# Fitting a minibinder to the hydrophobic face of thioredoxin-like protein 4A

The site on thioredoxin-like protein 4A from Colletotrichum is a patch of aliphatic and aromatic side chains, spread over helix, strand and loop and bordered by charges. A binder has to shield that greasy surface from water without stranding polar groups along the edge. Every structure and outcome here is computed, and none comes from a binding measurement.

Target sequence: MGSIVIPHLNSGWHVDQAILSEEERLVVIRFGRDADPSCMQQDEVLYRISERVKNFAVIYVCDIDQVPDFNQMYELYDPCTIMFFFRNKHMMVDFGTGNNNKVRRRHNPS

Starting binder, 77 residues: MRKSILRKIAMAFFAAFFELAKERFGDDGEFESEEDKAYLMIYDLVSGPSDDDDFDDLDEVIDAAVDFMQDLIKAKQ

The predicted pose of the binder on its target:
Amino acid sequence: MGSIVIPHLNSGWHVDQAILSEEERLVVIRFGRDADPSCMQQDEVLYRISERVKNFAVIYVCDIDQVPDFNQMYELYDPCTIMFFFRNKHMMVDFGTGNNNKVRRRHNPS
Amino acid sequence: MRKSILRKIAMAFFAAFFELAKERFGDDGEFESEEDKAYLMIYDLVSGPSDDDDFDDLDEVIDAAVDFMQDLIKAKQ
């Protein structure tokens, strides 16, 4: 439902371009699968807030099976992962779990 | 929606908005104090009892984060 209406990034090139195209906004990408129940819950929240944050952020989804390019690099082992990028850098967003590479400082083009 | 998922998303957006503000306006130490205050406010909003459907707070948390961002922009002008 929310996953269907959020813009999809369908290749590694599209992911790279989305991250590189924003100089003043956050790029928010949900890596996972549209049919995964955890992703569906997160996508509904992302969709609900997308209009409120549009001046500060742009939100995308990306299928980790269709676009496996980043799976090892960003250690996308969870069924649903939300990552934040600003000016071609992966932002450090840590909830105290401390278990993923969301803390990497530079996005590497695929 | 579970409160732990709501808290995760709200805290991630808030942290990201403060990092955005630091990158756009420079990090002069004032953002760390405001970040700490806002983090505690958001933590209090989403840390209530988890047993009961209190997911309406996401909108308030996101609105509060956007409001803090706007206020910081005004203060830095």

The binder meets the target with helices 1 and 3. Each design modifies the working design, meaning the best so far, and is compared with it. Replacements come in pairs, so assigning an effect to either one is an inference.

## Helix 1 along the patch

The first design is Met1His/Phe13Ser. The binder's Met1 touches target Val45, while its Phe13 sits among target Val28, Leu46, Ile49 and Phe84. The pair is predicted to weaken binding, and no reliable complex emerges. Serine would leave a cavity and a hydroxyl where a ring fills the hydrophobic center, making it the likelier cause.

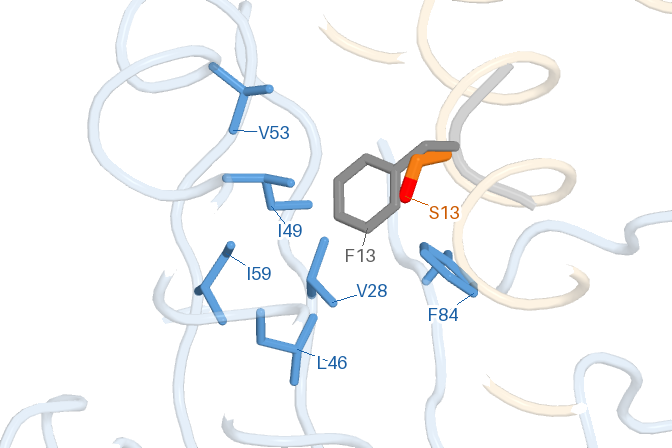
Phe13Ser beside target Val28, Leu46, Ile49 and Phe84, with the old side chain gray, the new one orange and target residues blue. Each close-up shows one of several predicted models, with close polar atoms joined by dashes; only those that persist from model to model count as bonds in the text.

In Lys8Asn/Arg24Trp, the binder gives up a lysine lying against target Phe95 and an arginine salt-bridged to target Glu24. The calculation finds essentially no difference, so the starting design stays. Asn8 still reaches Phe95, and Trp24 hydrogen-bonds to Glu24 while resting on it and target Phe56. The salt bridge from binder Glu23 to target Lys89 disappears, so new packing may simply offset lost charge pairing.

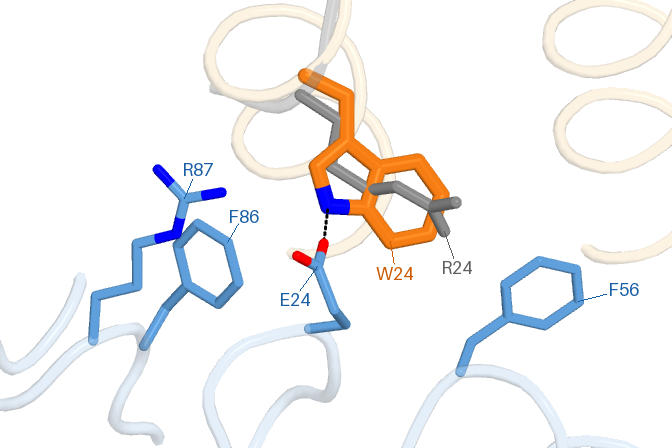
Arg24Trp with target Glu24, Phe56, Phe86 and Arg87.

Ala12Leu/Ala16Gln enlarges two binder alanines, the first facing target Phe84 and Phe95, the second Leu26 and Phe84. This is disfavored by the calculation, which cannot place the binder with confidence. The methyl groups probably let the helix lie close to the target, leaving little room for longer side chains.

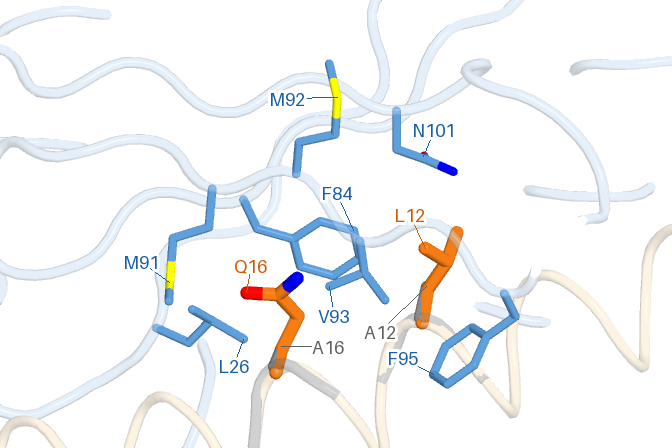
Ala12Leu and Ala16Gln near target Leu26, Phe84 and Phe95.

Glu19Val/Arg24Asn alters binder Glu19, which lies on target Met91, and the arginine paired with target Glu24. The result is inferior by the score, with an uncertain binding mode. Asparagine has neither arginine's charge nor tryptophan's broad surface, and valine is a poorer helix former than glutamate; either could matter.

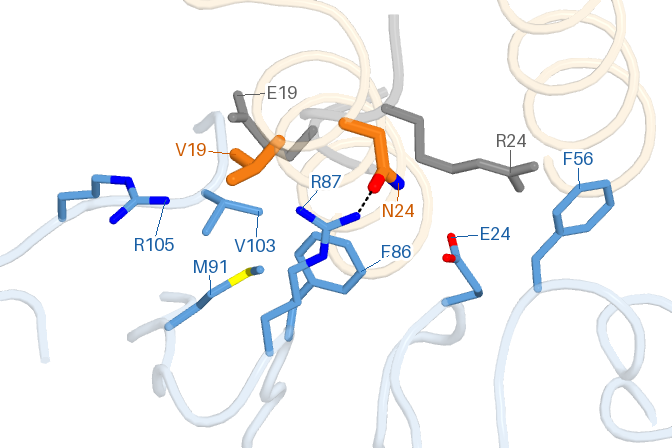
Arg24Asn and Glu19Val near target Glu24, Phe86 and Met91.

## Around target Phe56

Asp51Phe/Met69Leu changes a binder loop aspartate with no lasting target contact and a helix 3 methionine that leans on target Phe56. It is predicted to strengthen binding greatly and becomes the working design. Leu69 keeps the Phe56 contact, while Phe51 stays off the target. Elsewhere, binder Phe17 reaches target Ala57, Ile5 reaches Gln42, and Arg24 hydrogen-bonds to the Glu24 backbone. The less flexible leucine may seat the helices better, or Phe51 may affect the binder's own fold.

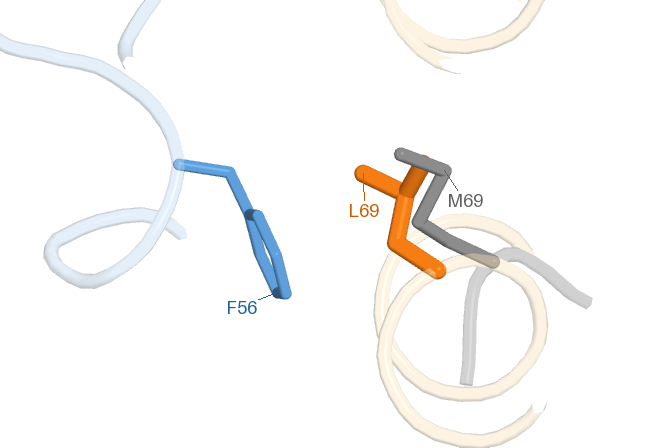
Met69Leu beside target Phe56.

Next comes Phe17Tyr/Gln70Ser. Binder Phe17 is enclosed by target Leu26, Val53, Phe56 and Ala57, and binder Gln70 rests on Phe56. The change is expected to hurt badly, and the model settles on no dependable arrangement. A hydroxyl may be hard to accommodate in this nonpolar pocket, and serine would cover less of Phe56.

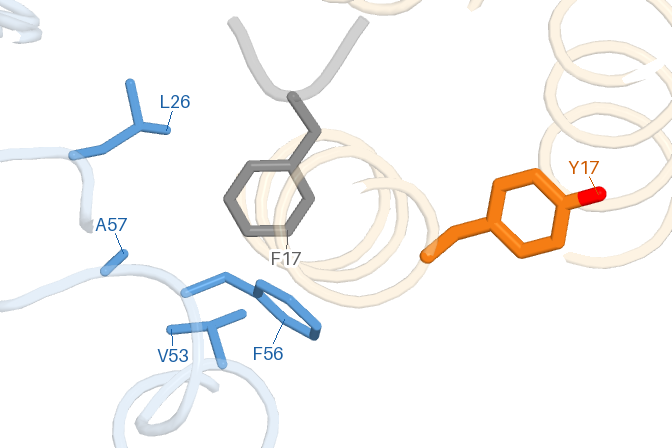
Phe17Tyr, overlaid on the earlier design's pose, with target Leu26, Val53, Phe56 and Ala57.

Met1Ser/Phe17Leu revisits that pocket and also replaces the binder's first residue, which by now has no consistent target contact. The calculation strongly disfavors it. Ser1 stays clear of the target, and Leu17 retains only Phe56, losing Leu26, Val53 and Ala57. Binder Val66 also leaves Val53. Leucine seems too short to fill the pocket, and new contacts from binder Phe13 and Phe55 do not compensate.

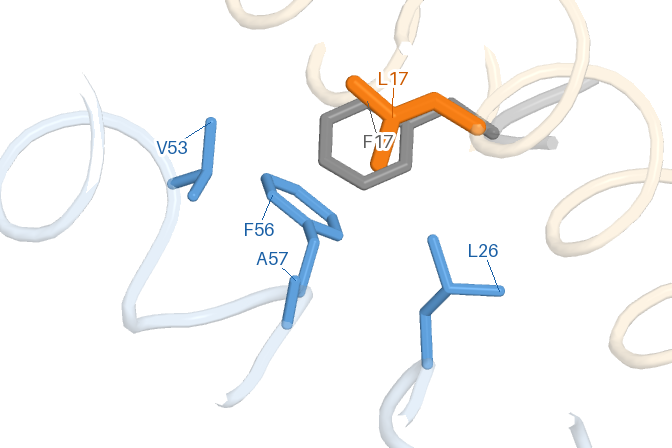
Phe17Leu with target Leu26, Val53, Phe56 and Ala57.

With Arg24Glu/Leu69Arg, the binder changes the arginine engaging target Glu24 and Phe86 and the leucine on Phe56. By the score, this design is far inferior. Neither new side chain holds on to the target, the binder shifts, and its Phe17 loses Val53 and Ala57. Plausibly the new glutamate is repelled by target Glu24, while Arg69 prefers water to the spot leucine occupied.

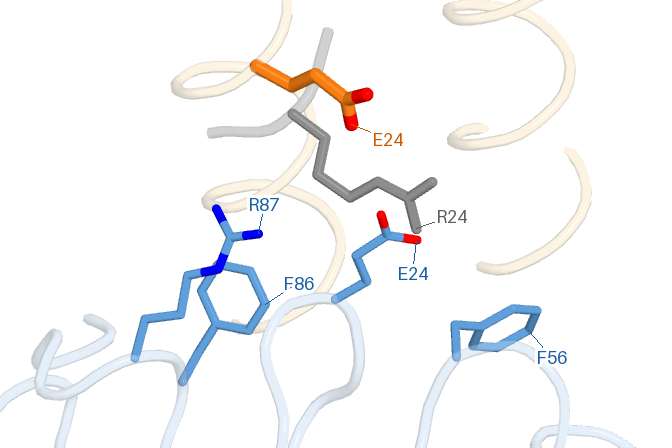
Arg24Glu with target Glu24, Phe56, Phe86 and Arg87.

Leu6Phe/Gln70Tyr puts rings at binder positions touching target Val45 and Phe56, respectively. Binding is predicted to weaken. Both contacts survive, and Tyr70 adds a hydrogen bond to target Asn55, so the contacts do not explain the loss.

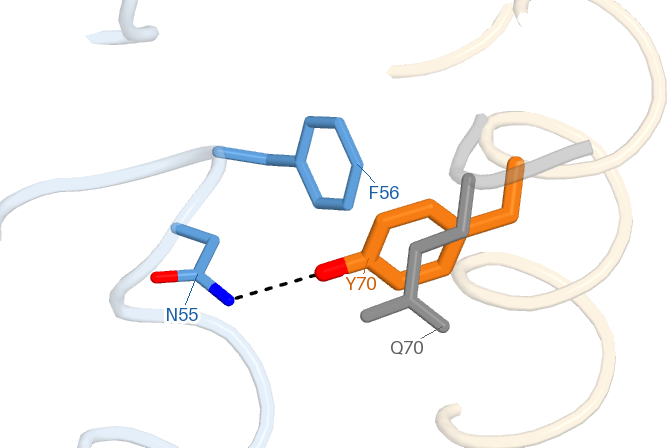
Gln70Tyr beside target Asn55 and Phe56.

## The polar rim and its neighbors

Ala15Gln/Asp56Lys involves binder positions on helices 1 and 3, neither in regular contact with the target. The calculation favors the pair, which is carried forward. Gln15 lies against target Asp94 and hydrogen-bonds to its backbone, while Lys56 finds no target partner. Glutamine's reach and amide suit an exposed loop backbone, although the charge reversal could also contribute within this acidic stretch of the binder.

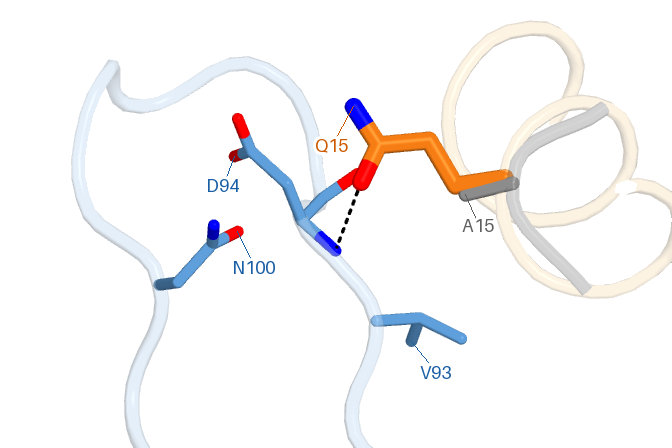
Ala15Gln near target Val93, Asp94 and Asn100.

In Asp59Ser/Leu69Phe, the binder's Asp59 starts out salt-bridged to target Arg48 and Arg52, and its Leu69 packed against Phe56. A large loss of binding is predicted, with no trustworthy pose. Serine cannot balance those arginines, and a rigid ring may crowd Phe56.

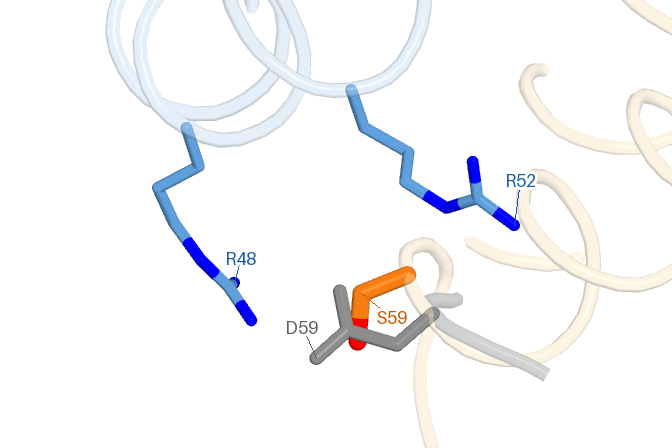
Asp59Ser with target Arg48 and Arg52.

Ile9Val/Glu19Lys shortens a binder isoleucine touching target Gln42, Val45 and Ile82, and reverses the charge next to Met91. This is expected to hurt. Val9 reaches only Val45, whereas Lys19 keeps Met91 and adds a hydrogen bond to the target's Met92 backbone. The lost packing at position 9 looks the likelier explanation.

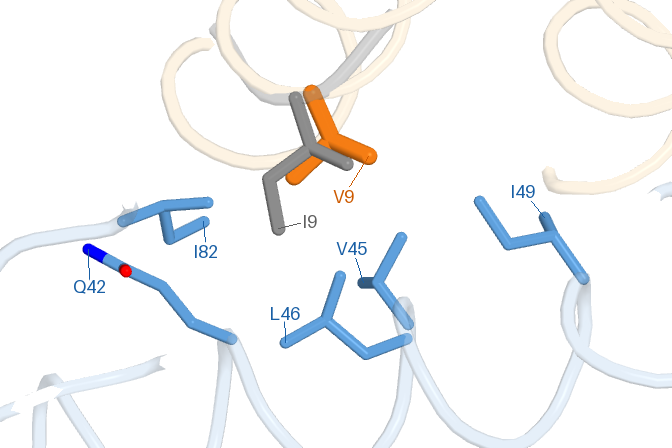
Ile9Val with target Gln42, Val45, Leu46, Ile49 and Ile82.

Now consider Met11Leu/Arg24Lys. Binder Met11 lies over target Phe95 and Gly96, while Arg24 touches Phe86 and binds both the side chain and backbone of Glu24, close to the like-charged Arg87. The design comes out inferior by the score. Leu11 loses hold of the loop, and Lys24 keeps the salt bridge and packing but drops the backbone hydrogen bond. Leucine's shape and lysine's more limited hydrogen bonding could each be responsible.

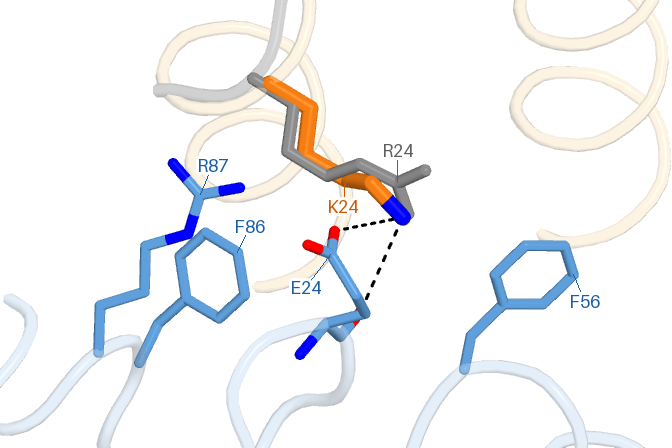
Arg24Lys with target Glu24, Phe56, Phe86 and Arg87.

## The hydrophobic center

Ala12Val/Ala16Val returns to the binder alanines facing target Leu26, Phe84 and Phe95. It is heavily disfavored by the calculation, and no convincing complex forms. As with leucine and glutamine, added bulk probably holds the helix off the target. Valine's branching near the backbone also suits helices poorly.

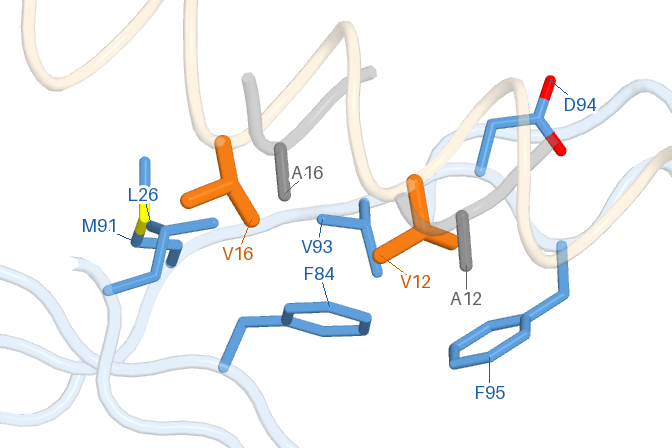
Ala12Val and Ala16Val, overlaid on the earlier design's pose, near target Leu26, Phe84 and Phe95.

Phe17Leu/Leu69Tyr changes two binder residues that share target Phe56, with Phe17 also contacting Leu26, Val53 and Ala57. The prediction is much weaker binding, and the placement is unreliable. Leu17 presumably underfills its pocket again, while Tyr69, like Phe69, may be too bulky.

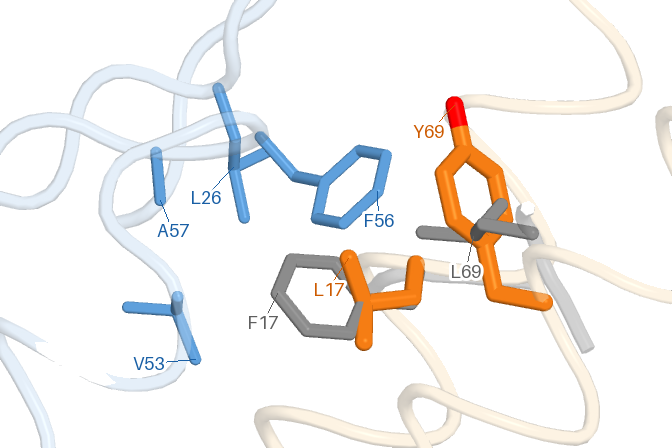
Phe17Leu and Leu69Tyr with target Leu26, Val53, Phe56 and Ala57.

## The start of helix 1 and the Asp94 loop

Met1Ser/Met11His replaces the binder's unengaged first residue and the methionine over target Phe95 and Gly96. The pair is expected to help and becomes the working design. His11 keeps both contacts, adds Asp94 and hydrogen-bonds to its backbone, while Ser1 remains free. Histidine offers a flat packing surface plus a hydrogen-bond donor that methionine and leucine lack. Met1Ser's presence here also points to Phe17Leu as the problem in their earlier pairing.

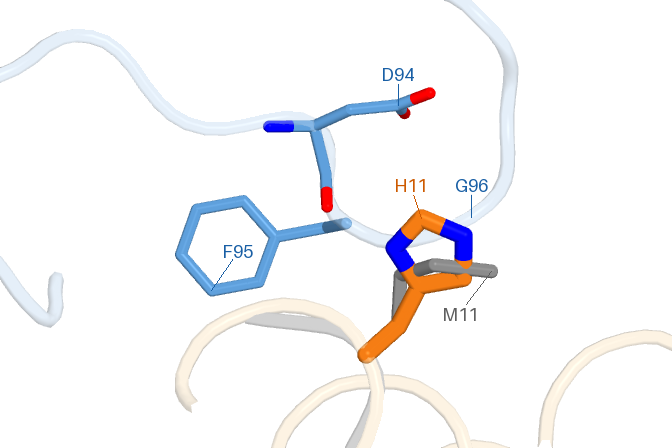
Met11His with target Asp94, Phe95 and Gly96.

Ile5Thr/Lys8Gly trims binder side chains that rest on target Gln41 and Gln42 and on Phe95, respectively. It is predicted to weaken binding. Both new residues only graze their partners, although binder Gln15 picks up target Val93 and the Asp94 backbone. Asparagine preserved the Phe95 contact earlier, so position 8 seems to need a side chain more than a charge. Glycine may also loosen the helix.

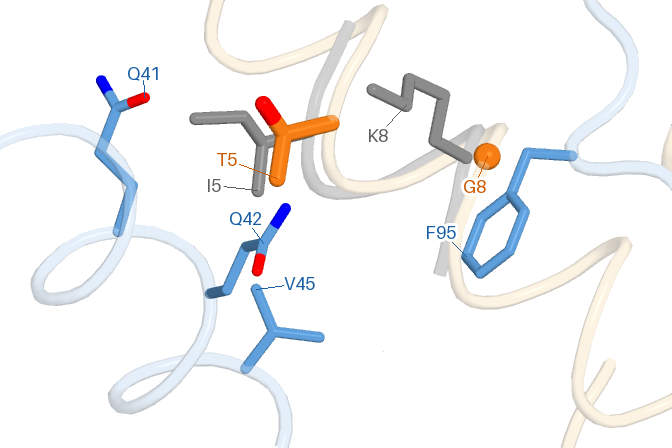
Ile5Thr and Lys8Gly near target Gln41, Gln42, Val45 and Phe95.

## What the target asks of a binder

The best design overall carries Met1Ser/Met11His/Ala15Gln/Asp51Phe/Asp56Lys/Met69Leu. It is far superior to the start by the score, and its interface is modelled with confidence.

Final sequence: SRKSILRKIAHAFFQAFFELAKERFGDDGEFESEEDKAYLMIYDLVSGPSFDDDFKDLDEVIDAAVDFLQDLIKAKQ

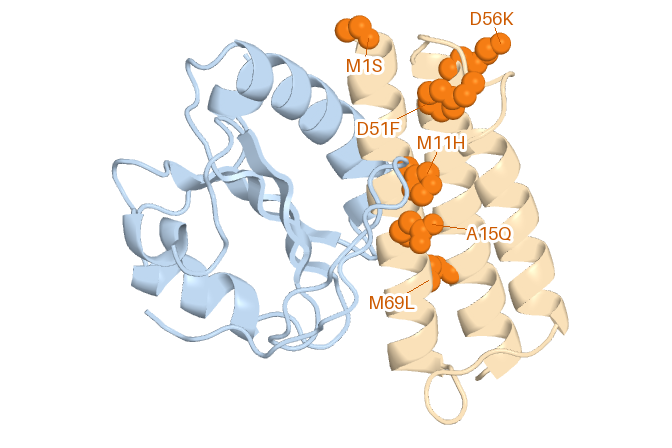
The final complex, with the target pale blue, the binder pale orange and side chains that differ from the start as orange spheres.

The predictions favor a closely fitted hydrophobic center: binder Phe13 against target Val28, Leu46, Ile49 and Phe84, Phe17 in the pocket beside Phe56, and Ile9 reaching Ile82. Alanines at binder positions 12 and 16 appear to allow the close approach. On helix 3, Leu58 and Ile62 cover target Ile49, and position 69 does best with leucine against Phe56.

At the rim, they favor binder Asp59 and Asp63 opposite the target's Arg48 and Arg52 pair, and Arg24 opposite target Glu24, although a tryptophan design holds level. The target's Asp94 backbone suits a hydrogen-bond donor. His11 supplies it in the final model, where Gln15 no longer makes steady contact.

With the caveat that every replacement is judged in a pair, the predictions argue against shrinking binder positions 5, 9, 13 or 17, adding a hydroxyl at 17, enlarging 12 or 16, placing a ring or charge at 69, and removing the acid at 59 or introducing one at 24.